# Mutating an antibody Fv against a bacterial helix-turn-helix protein

The starting design was an antibody Fv that sat with both chains against a bacterial helix-turn-helix domain-containing protein.

Target sequence: MVLYISTPELLKRYGVTKGTLINWRNKKDFPEPVIKAHGRSSSRYGIKAVDAWERDNGLLESLEIQPLISKRS

Starting design: VH: QVQLVQSGAEVKKPGSSVKVSCKASGGTLTDYAIHWVRQAPGQGLEWMGGIDLEEGILDYNQRFKGRVTITADESTSTAYMELSSLRSEDTAVYYCARMENLGGDKYVFDYWGQGTLVTVSS VL: DIVMTQTPLSLSVTPGQPASISCRSSQSSPHPLLQPYFHWYLQKPGQSPQLLIYFNSNRASGVPDRFSGSGSGTDFTLKISRVEAEDVGVYYCMQEFLSLYTFGQGTKLEIK

Backbone model:
């Protein structure tokens, strides 16, 4: 089962603005959305790609947030 | 050309609410985000919050989150800011501003409405 | 809480002379991926704010090249190489950081 996370959920998760997230996509290898925003639907990102990026950048500890994919459950 | 036209000045009593409108031209409201900034007389600028319909983002400055409600009507290209439980210190000019991509995905407040004076007095 | 401190708060300049306005954030970055961006606005008497400089050093369209922005980390500077009469007004820095947009107190520029 493939899970997605939306732009608003990511912004709330990291406490950042849309501009910061776009900068990460452009300059820090943050994943591209797998489904672009259209109509009333937000852009959506693959959970596996985001989880890998978070771990590669040490973001979980710095922000004290839970991983999107648990490796121990 | 982009223009943001705000509703007219209002005089309100303490404890009431005010709802300021901001009508955008030169595109639809889903093309860009609208933010609200206020300025008390003789004072500086203070960000209140913003709405982005494309991504479904709704942000508030935590100082105002309990009292500020930001909404938008896509069909009329109009954003609204409602401030409740008004106090005399809420007397200010309220601006709407459009967030623009100025190239390279650099989003910034570039276009501002003319401002709406809200006076709160008993 | 993030506090943005502008220095000076008031500036009186002879036309043709340079001016410099500093802006400092009280919040340092907790992680290299969480970097602040600074923007500069001018509010001329009786007008809405207008963008001068965005993302630290980019000039907005129509802004003369005598305006420049620089800095890094928590310290940023707006410079005017040669002040002109139309430059009067209040200058605000604004920090974009941690889901917040925070303005400095403003610097009033007047012609001496």
């Amino acid at each position: 089962m493939v899970l997605y996370i939306s732009t608003p959920e990511l912004l709330k998760r990291y406490g950042v603005t849309k501009g910061t997230l776009i900068n990460w996509r452009n300059k820090k290898d943050f994943p591209e959305p797998v489904i672009k925003a259209h109509g009333r639907s937000s852009s959506r990102y693959g959970i596996k790609a985001v989880d890998a990026w978070e771990r590669d950048n040490g973001l979980l500890e710095s922000l004290e947030i839970q991983p999107l994919i648990s490796k121990r459950s | 050309q982009v223009q943001l036209v705000q509703s007219g000045a209002e005089v309100k009593k303490p404890g009431s609410s005010v709802k300021v409108s901001c009508k955008a031209s030169g595109g639809t409201l889903t093309d860009y985000a609208i933010h609200w900034v206020r300025q008390a007389p003789g004072q500086g600028l203070e960000w209140m919050g913003g709405i982005d319909l494309e991504e479904g983002i709704l942000d508030y400055n935590q100082r105002f989150k309990g009292r500020v409600t930001i909404t938008a009507d896509e069909s009329t290209s109009t954003a609204y800011m409602e401030l409740s439980s008004l106090r005399s210190e809420d007397t200010a000019v309220y601006y709407c501003a459009r967030m623009e991509n100025l190239g390279g995905d650099k989003y910034v407040f570039d276009y501002w409405g003319q401002g709406t004076l809200v006076t709160v007095s008993s | 809480d993030i506090v943005m401190t502008q220095t000076p708060l008031s500036l009186s300049v002879t036309p043709g002379q340079p001016a410099s306005i500093s802006c400092r954030s009280s919040q340092s970055s907790p992680h290299p991926l969480l970097q602040p961006y600074f923007h500069w606005y001018l509010q001329k008497p009786g007008q809405s704010p207008q963008l001068l400089i965005y993302f630290n050093s980019n000039r907005a369209s129509g802004v003369p090249d005598r305006f420049s922005g620089s800095g890094s980390g928590t310290d940023f500077t707006l410079k005017i190489s040669r002040v002109e009469a139309e430059d009067v007004g209040v200058y605000y820095c604004m920090q974009e950081f941690l889901s917040l947009y925070t303005f400095g107190q403003g610097t009033k520029l007047e012609i001496k």

Numbering is sequential along each chain and follows no antibody scheme. All structures were predicted, and the binding outcomes were computed from them rather than measured.

Heavy-chain D52 formed a salt bridge with target K18, heavy-chain E55 hydrogen-bonded to target T7, S42 and S43, and heavy-chain Y107 lay against target K18 and I22. Light-chain L33 nestled among target W24, K28, W53 and N57, while CDR-L3 met the target's G15–T17 loop.

## Heavy-chain G56→N and light-chain Y37→Q

Heavy-chain G56, in CDR-H2, only grazed target P8 and S42, and light-chain Y37, in CDR-L1, hydrogen-bonded to target N23. This candidate's predicted affinity increased, and it became the running best.

The glutamine made no lasting contact, but the asparagine rested against target R40 and hydrogen-bonded to its backbone. Heavy-chain E54 also gained a salt bridge with target K18. These additions plausibly outweighed the lost bond.

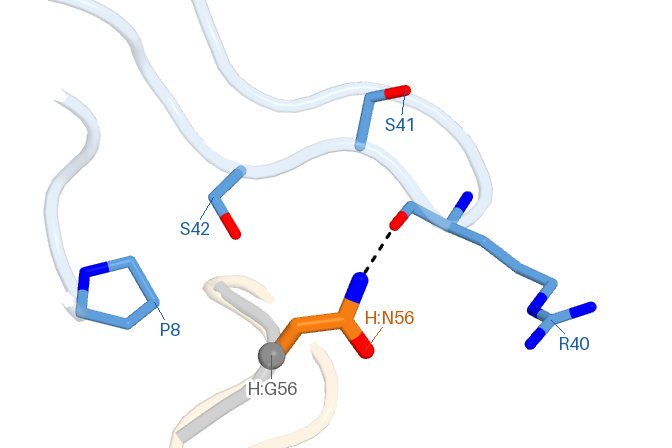
Heavy-chain G56→N, with the old residue gray, the new one orange, and target P8, R40, S41 and S42 blue. Dashes in these pictures mark polar contacts in a single prediction; the text follows the consensus of the predictions, so the two can differ.

## Light-chain L33→I/E96→S

L33 filled the site around target W24, and E96, in CDR-L3, hydrogen-bonded to target T17. Following these mutations, the target was predicted to be bound worse than by the running best.

Isoleucine kept most of the packing, trading target N57 for L59, whereas serine lost hold of T17. The shorter reach of serine was a likely cause, though isoleucine's branching may also have mattered.

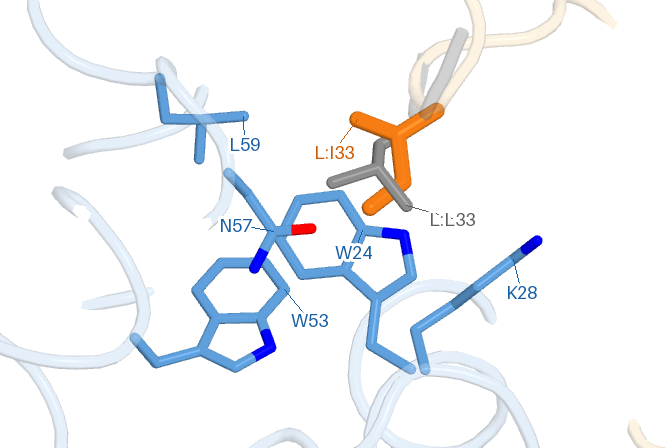
Light-chain L33→I among target W24, K28, W53, N57 and L59.

## Light-chain H31→S/L33→H

In CDR-L1, H31 hydrogen-bonded to the target N57 backbone and leaned on target L59 and S62, near L33 in its tryptophan-lined site. With both mutations in place, the modelled binder fell far short of the running best.

Serine only brushed target S62 and L63, and the new histidine kept target W24 but lost K28 and W53. A polar ring probably suited this largely hydrophobic site poorly, with serine's lost contacts adding to the cost.

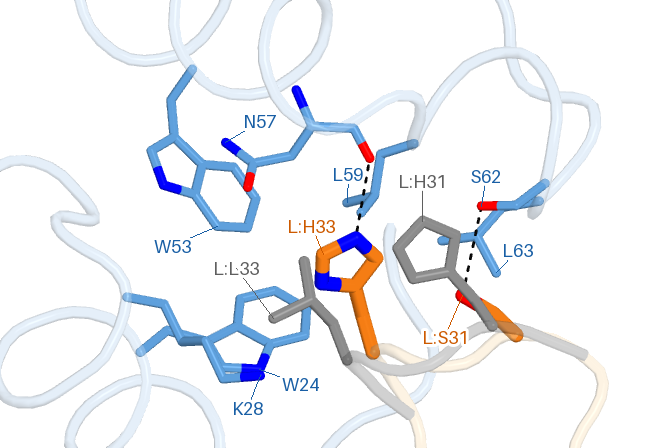
Light-chain H31→S/L33→H near target W24, K28, W53, N57 and S62.

## Heavy-chain G104→S and light-chain Q35→G

Neither heavy-chain G104, in CDR-H3, nor light-chain Q35, in CDR-L1, touched the target consistently. The takeaway was that predicted binding deteriorated sharply, and the candidate was dropped.

No reliable bound arrangement emerged. Swapping glycine in or out can alter loop flexibility, but the contacts did not explain this result.

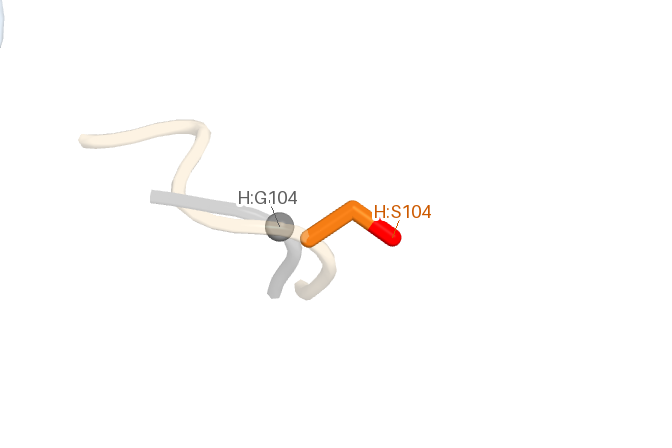
Heavy-chain G104→S overlaid on the earlier pose, with no target residue near enough to draw.

## Heavy-chain E55→D and light-chain H31→L/E96→H/S99→M

All four original residues made hydrogen bonds: heavy-chain E55 to target T7, S42 and S43, and light-chain H31, E96 and S99 to target N57, T17 and the G15–V16 backbone, respectively. Together the mutations greatly weakened predicted affinity.

The Fv could not be placed with confidence. Disturbing several polar anchors at once may have been responsible, but no single mutation could be blamed.

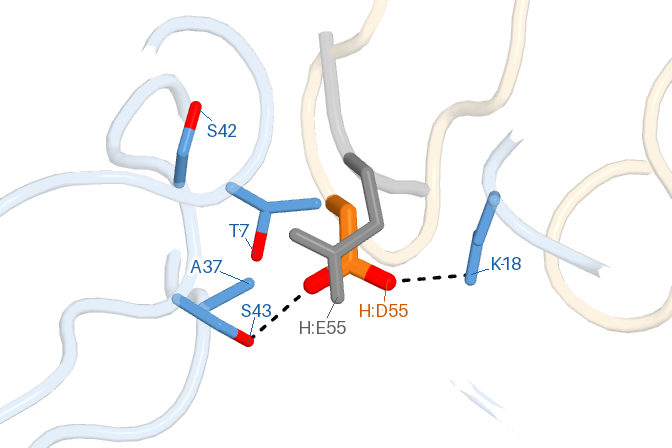
Heavy-chain E55→D with target T7, K18, A37, S42 and S43.

## Heavy-chain L102→R and light-chain H31→N

Heavy-chain L102, in CDR-H3, had no stable contact, while light-chain H31 met target N57, L59 and S62. The pair probably improved binding, according to the prediction, and was carried forward.

Asparagine hydrogen-bonded to target S62, and arginine found no steady partner. Light-chain F55 gained packing against target G19 and N23, as did heavy-chain E54 against target A37, although heavy-chain D105 lost contacts with target I22 and N26. The benefit may have come from the new bond or from this wider resettling.

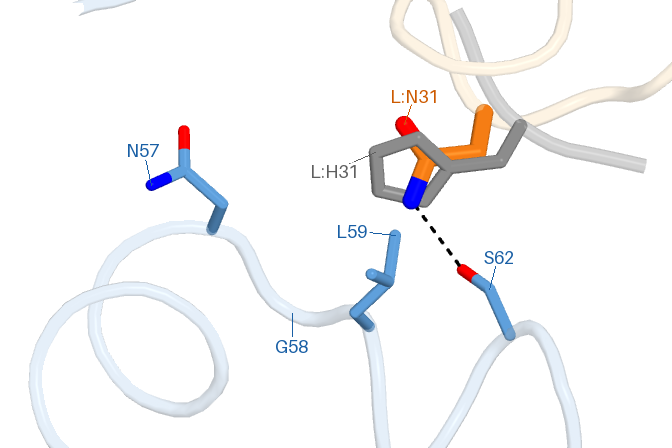
Light-chain H31→N beside target N57, G58, L59 and S62.

## Heavy-chain D52→P/E55→S/G104→P and light-chain S99→T

Heavy-chain D52 paired with target K18, E55 held target S42 and S43, and G104 skimmed target I22 and N26. Light-chain S99 shared a backbone hydrogen bond with target G15. The candidate's computed affinity decreased relative to the running best.

The Fv shifted, the D52 salt bridge and E55 hydrogen bonds disappeared, and threonine lay against target V16 without the G15 bond. Removing two acidic groups near target K18 was a plausible cause.

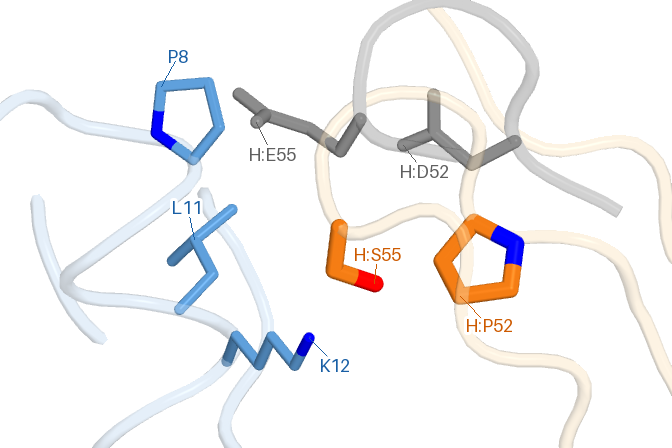
Heavy-chain D52→P/E55→S near target P8, L11 and K12, with the old binder overlaid on the new pose.

## Light-chain N58→V/S99→D

N58, in CDR-L2, scarcely reached target K27, and S99 bonded to target G15 through its backbone. After these mutations, the target was expected to be bound about as well as by the running best, which stayed unchanged.

Valine made no regular contact. Aspartate kept the backbone bond and packed against target G15 and V16, suggesting that this contact did not require serine.

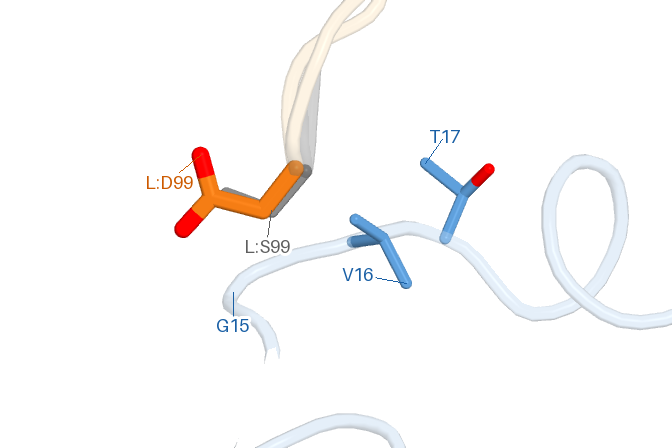
Light-chain S99→D beside target G15, V16 and T17.

## Heavy-chain G104→S and light-chain Q35→G/Q37→Y/L100→S

Heavy-chain G104 grazed target I22 and N26. Light-chain Q35 had no steady partner, while Q37 and L100 lightly touched target N23 and T17, respectively. With these mutations, the binder outperformed the running best in the prediction and replaced it.

The restored tyrosine packed against target T20 and hydrogen-bonded to W24, a good use of a ring bearing a hydroxyl. The other new residues made little or no contact, but light-chain P30 and F55 gained packing against target S62 and T20, respectively. Tyrosine was the most visible contributor, though it was not isolated. Heavy-chain G104→S and light-chain Q35→G had fared badly earlier, so their effect apparently depended on context.

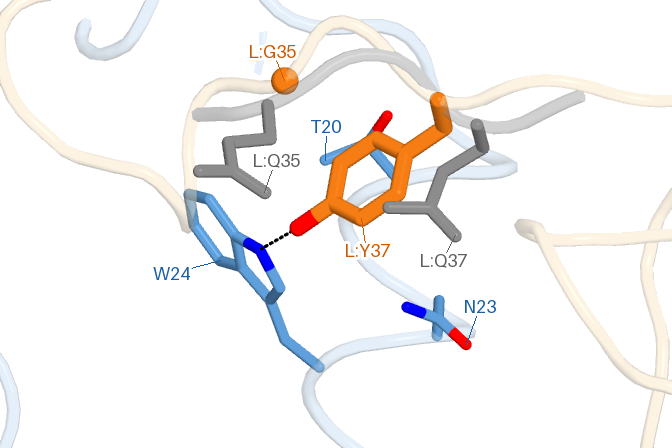
Light-chain Q35→G/Q37→Y with target T20, N23 and W24.

## Heavy-chain D105→L and light-chain E96→Y/L98→R/S99→Y

The backbone of heavy-chain D105 bonded to target N26. Light-chain E96 and S99 hydrogen-bonded to the target's G15–T17 loop, which L98 brushed. The upshot was a steep decline in predicted binding.

No dependable pose was found. Three large side chains may have crowded CDR-L3 where it lay close to the target backbone.

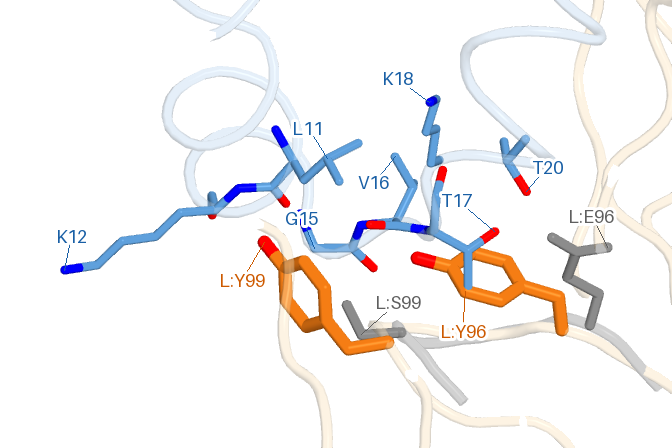
Light-chain E96→Y/S99→Y overlaid on the earlier pose, near target G15, V16, T17 and K18.

## Heavy-chain E55→D and light-chain S99→L

Heavy-chain E55 hydrogen-bonded to target T7, S42 and S43, and light-chain S99 to target G15 and V16. The mutations left predicted affinity about where it was and were not kept.

Aspartate formed a salt bridge with target K18 and a hydrogen bond with S42, while leucine packed against target G15 and V16. New contacts seemingly offset the lost hydrogen bonds.

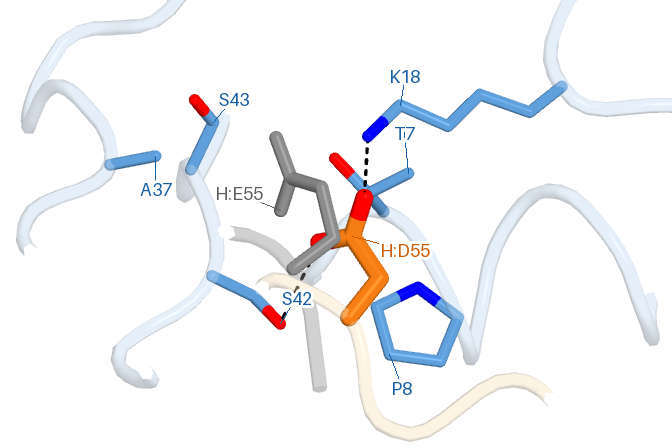
Heavy-chain E55→D among target T7, P8, K18, S42 and S43.

## Heavy-chain E55→T and light-chain L34→W/F55→N/Y101→L

Heavy-chain E55 engaged target T7, K18, S42 and S43. Light-chain L34 lay against target W24 and L63, F55 against target G19, T20 and N23, and Y101 against target T17. Judging by the model, the combination probably impaired binding severely.

Tryptophan kept leucine's partners, but threonine touched only target P8, asparagine barely reached target N23, and the new leucine lost T17. Giving up a hydrogen-bond network and two aromatic surfaces likely accounted for the drop.

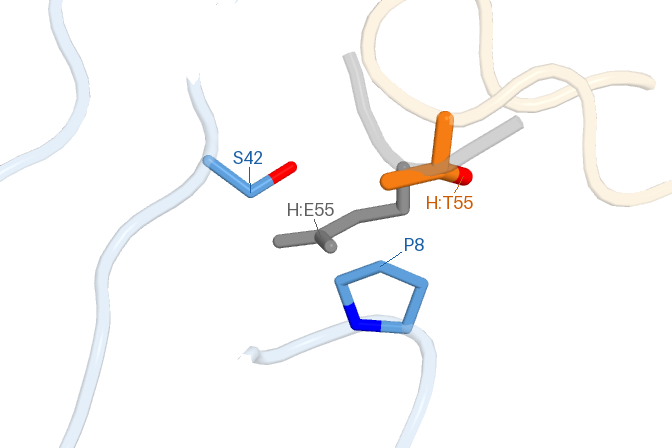
Heavy-chain E55→T near target P8 and S42, with the old binder overlaid on the new pose.

## Heavy-chain Y107→I and light-chain L33→F

Heavy-chain Y107 covered target K18, G19 and I22, and light-chain L33 sat against target W24 and W53. This candidate's predicted affinity fell below that of the running best.

Phenylalanine retained leucine's contacts, but isoleucine lost target K18. Hydrogen bonds from light-chain Y37 to target W24 and from heavy-chain D105 to target N26 also vanished. Either reduced coverage of the helix or crowding by phenylalanine could have been responsible.

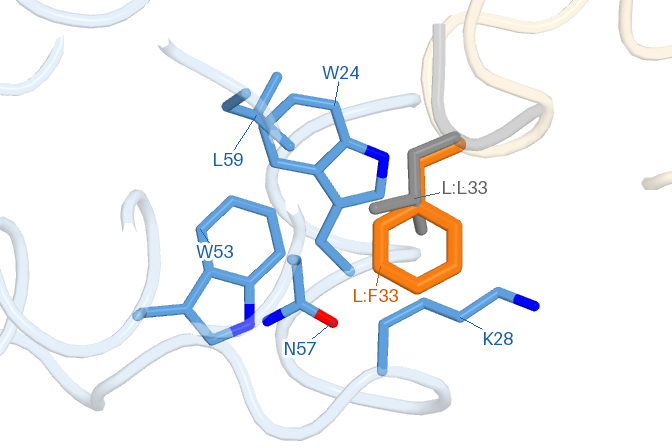
Light-chain L33→F among target W24, K28, W53, N57 and L59.

## Heavy-chain D52→K and light-chain N31→E

Heavy-chain D52 formed its salt bridge with target K18, and light-chain N31 hydrogen-bonded to target S62 and the N57 backbone. Following these mutations, the target was predicted to be bound far worse than by the running best.

The complex had no convincing arrangement. Repulsion between the new lysine and target K18 was a likely factor, and glutamate also lacked asparagine's side-chain hydrogen-bond donor.

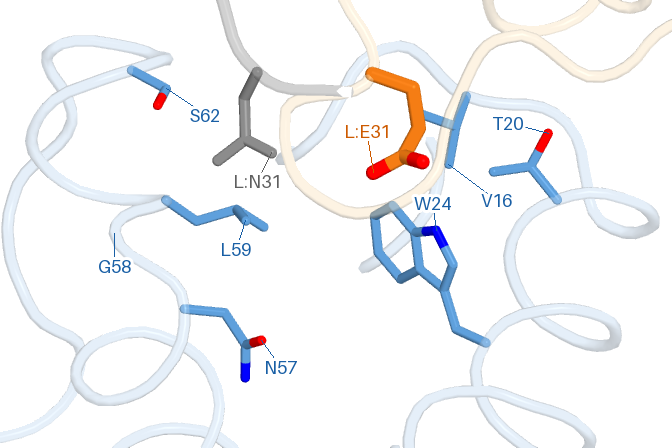
Light-chain N31→E overlaid on the earlier pose, near target W24, N57, L59 and S62.

## Light-chain L33→T/Y37→S

L33 packed against target W24, K28, W53 and N57, while Y37 engaged target T20 and W24. With both mutations in place, the modelled binder underperformed the running best by a wide margin.

Threonine only skimmed target K28 and N57, and serine had no lasting contact. These small polar residues probably left the surface around target W24 poorly covered.

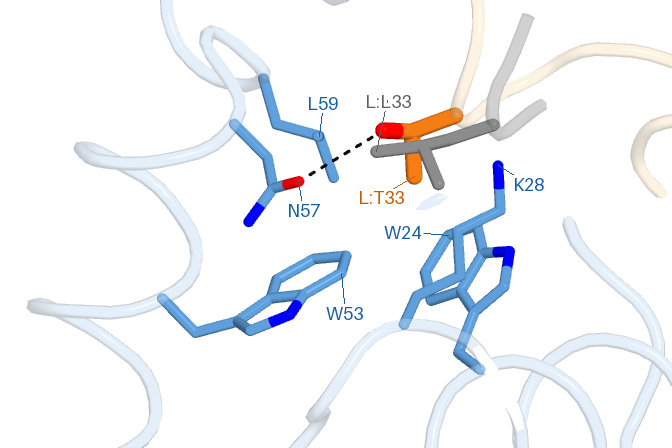
Light-chain L33→T with target W24, K28, W53, N57 and L59.

## The final design and what the predictions favored

The best design overall carried heavy-chain G56→N/L102→R/G104→S and light-chain H31→N/Q35→G/L100→S, with light-chain Y37 restored. It was predicted to bind far better than the starting design, with a confidently modelled interface.

Final design: VH: QVQLVQSGAEVKKPGSSVKVSCKASGGTLTDYAIHWVRQAPGQGLEWMGGIDLEENILDYNQRFKGRVTITADESTSTAYMELSSLRSEDTAVYYCARMENRGSDKYVFDYWGQGTLVTVSS VL: DIVMTQTPLSLSVTPGQPASISCRSSQSSPNPLLGPYFHWYLQKPGQSPQLLIYFNSNRASGVPDRFSGSGSGTDFTLKISRVEAEDVGVYYCMQEFLSSYTFGQGTKLEIK

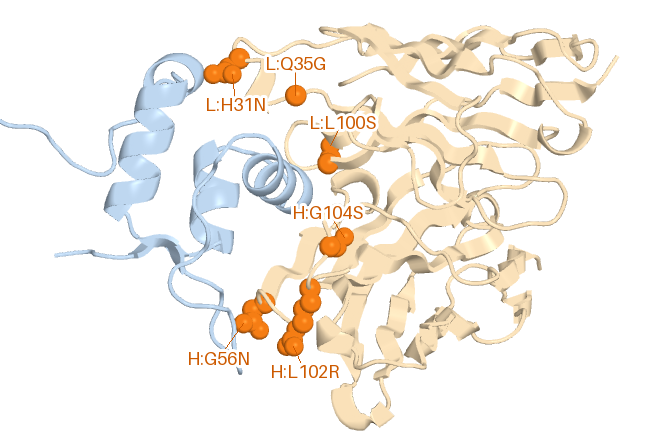
The final complex, with the target pale blue, the binder pale orange, and side chains that differ from the start as orange spheres.

No mutation was tested alone, so preferences at individual positions remain inferences. Around target K18 and the R40–S43 loop, the predictions favored an acidic, hydrogen-bonding CDR-H2: heavy-chain D52, E54, glutamate or aspartate at 55, and N56. Along the target's K18–W24 helical stretch, they favored leucine at light-chain 33 and aromatic rings at heavy-chain 107 and light-chain 37 and 55. Light-chain N31 suited target N57 and S62, and light-chain E96 and Y101 suited target T17. Light-chain 99 was more permissive, accepting aspartate or leucine in the combinations tried.

The predictions argued against a positive charge facing target K18, small or polar replacements for light-chain L33, stripping away the aromatic contacts, and loading CDR-L3 with several bulky residues at once.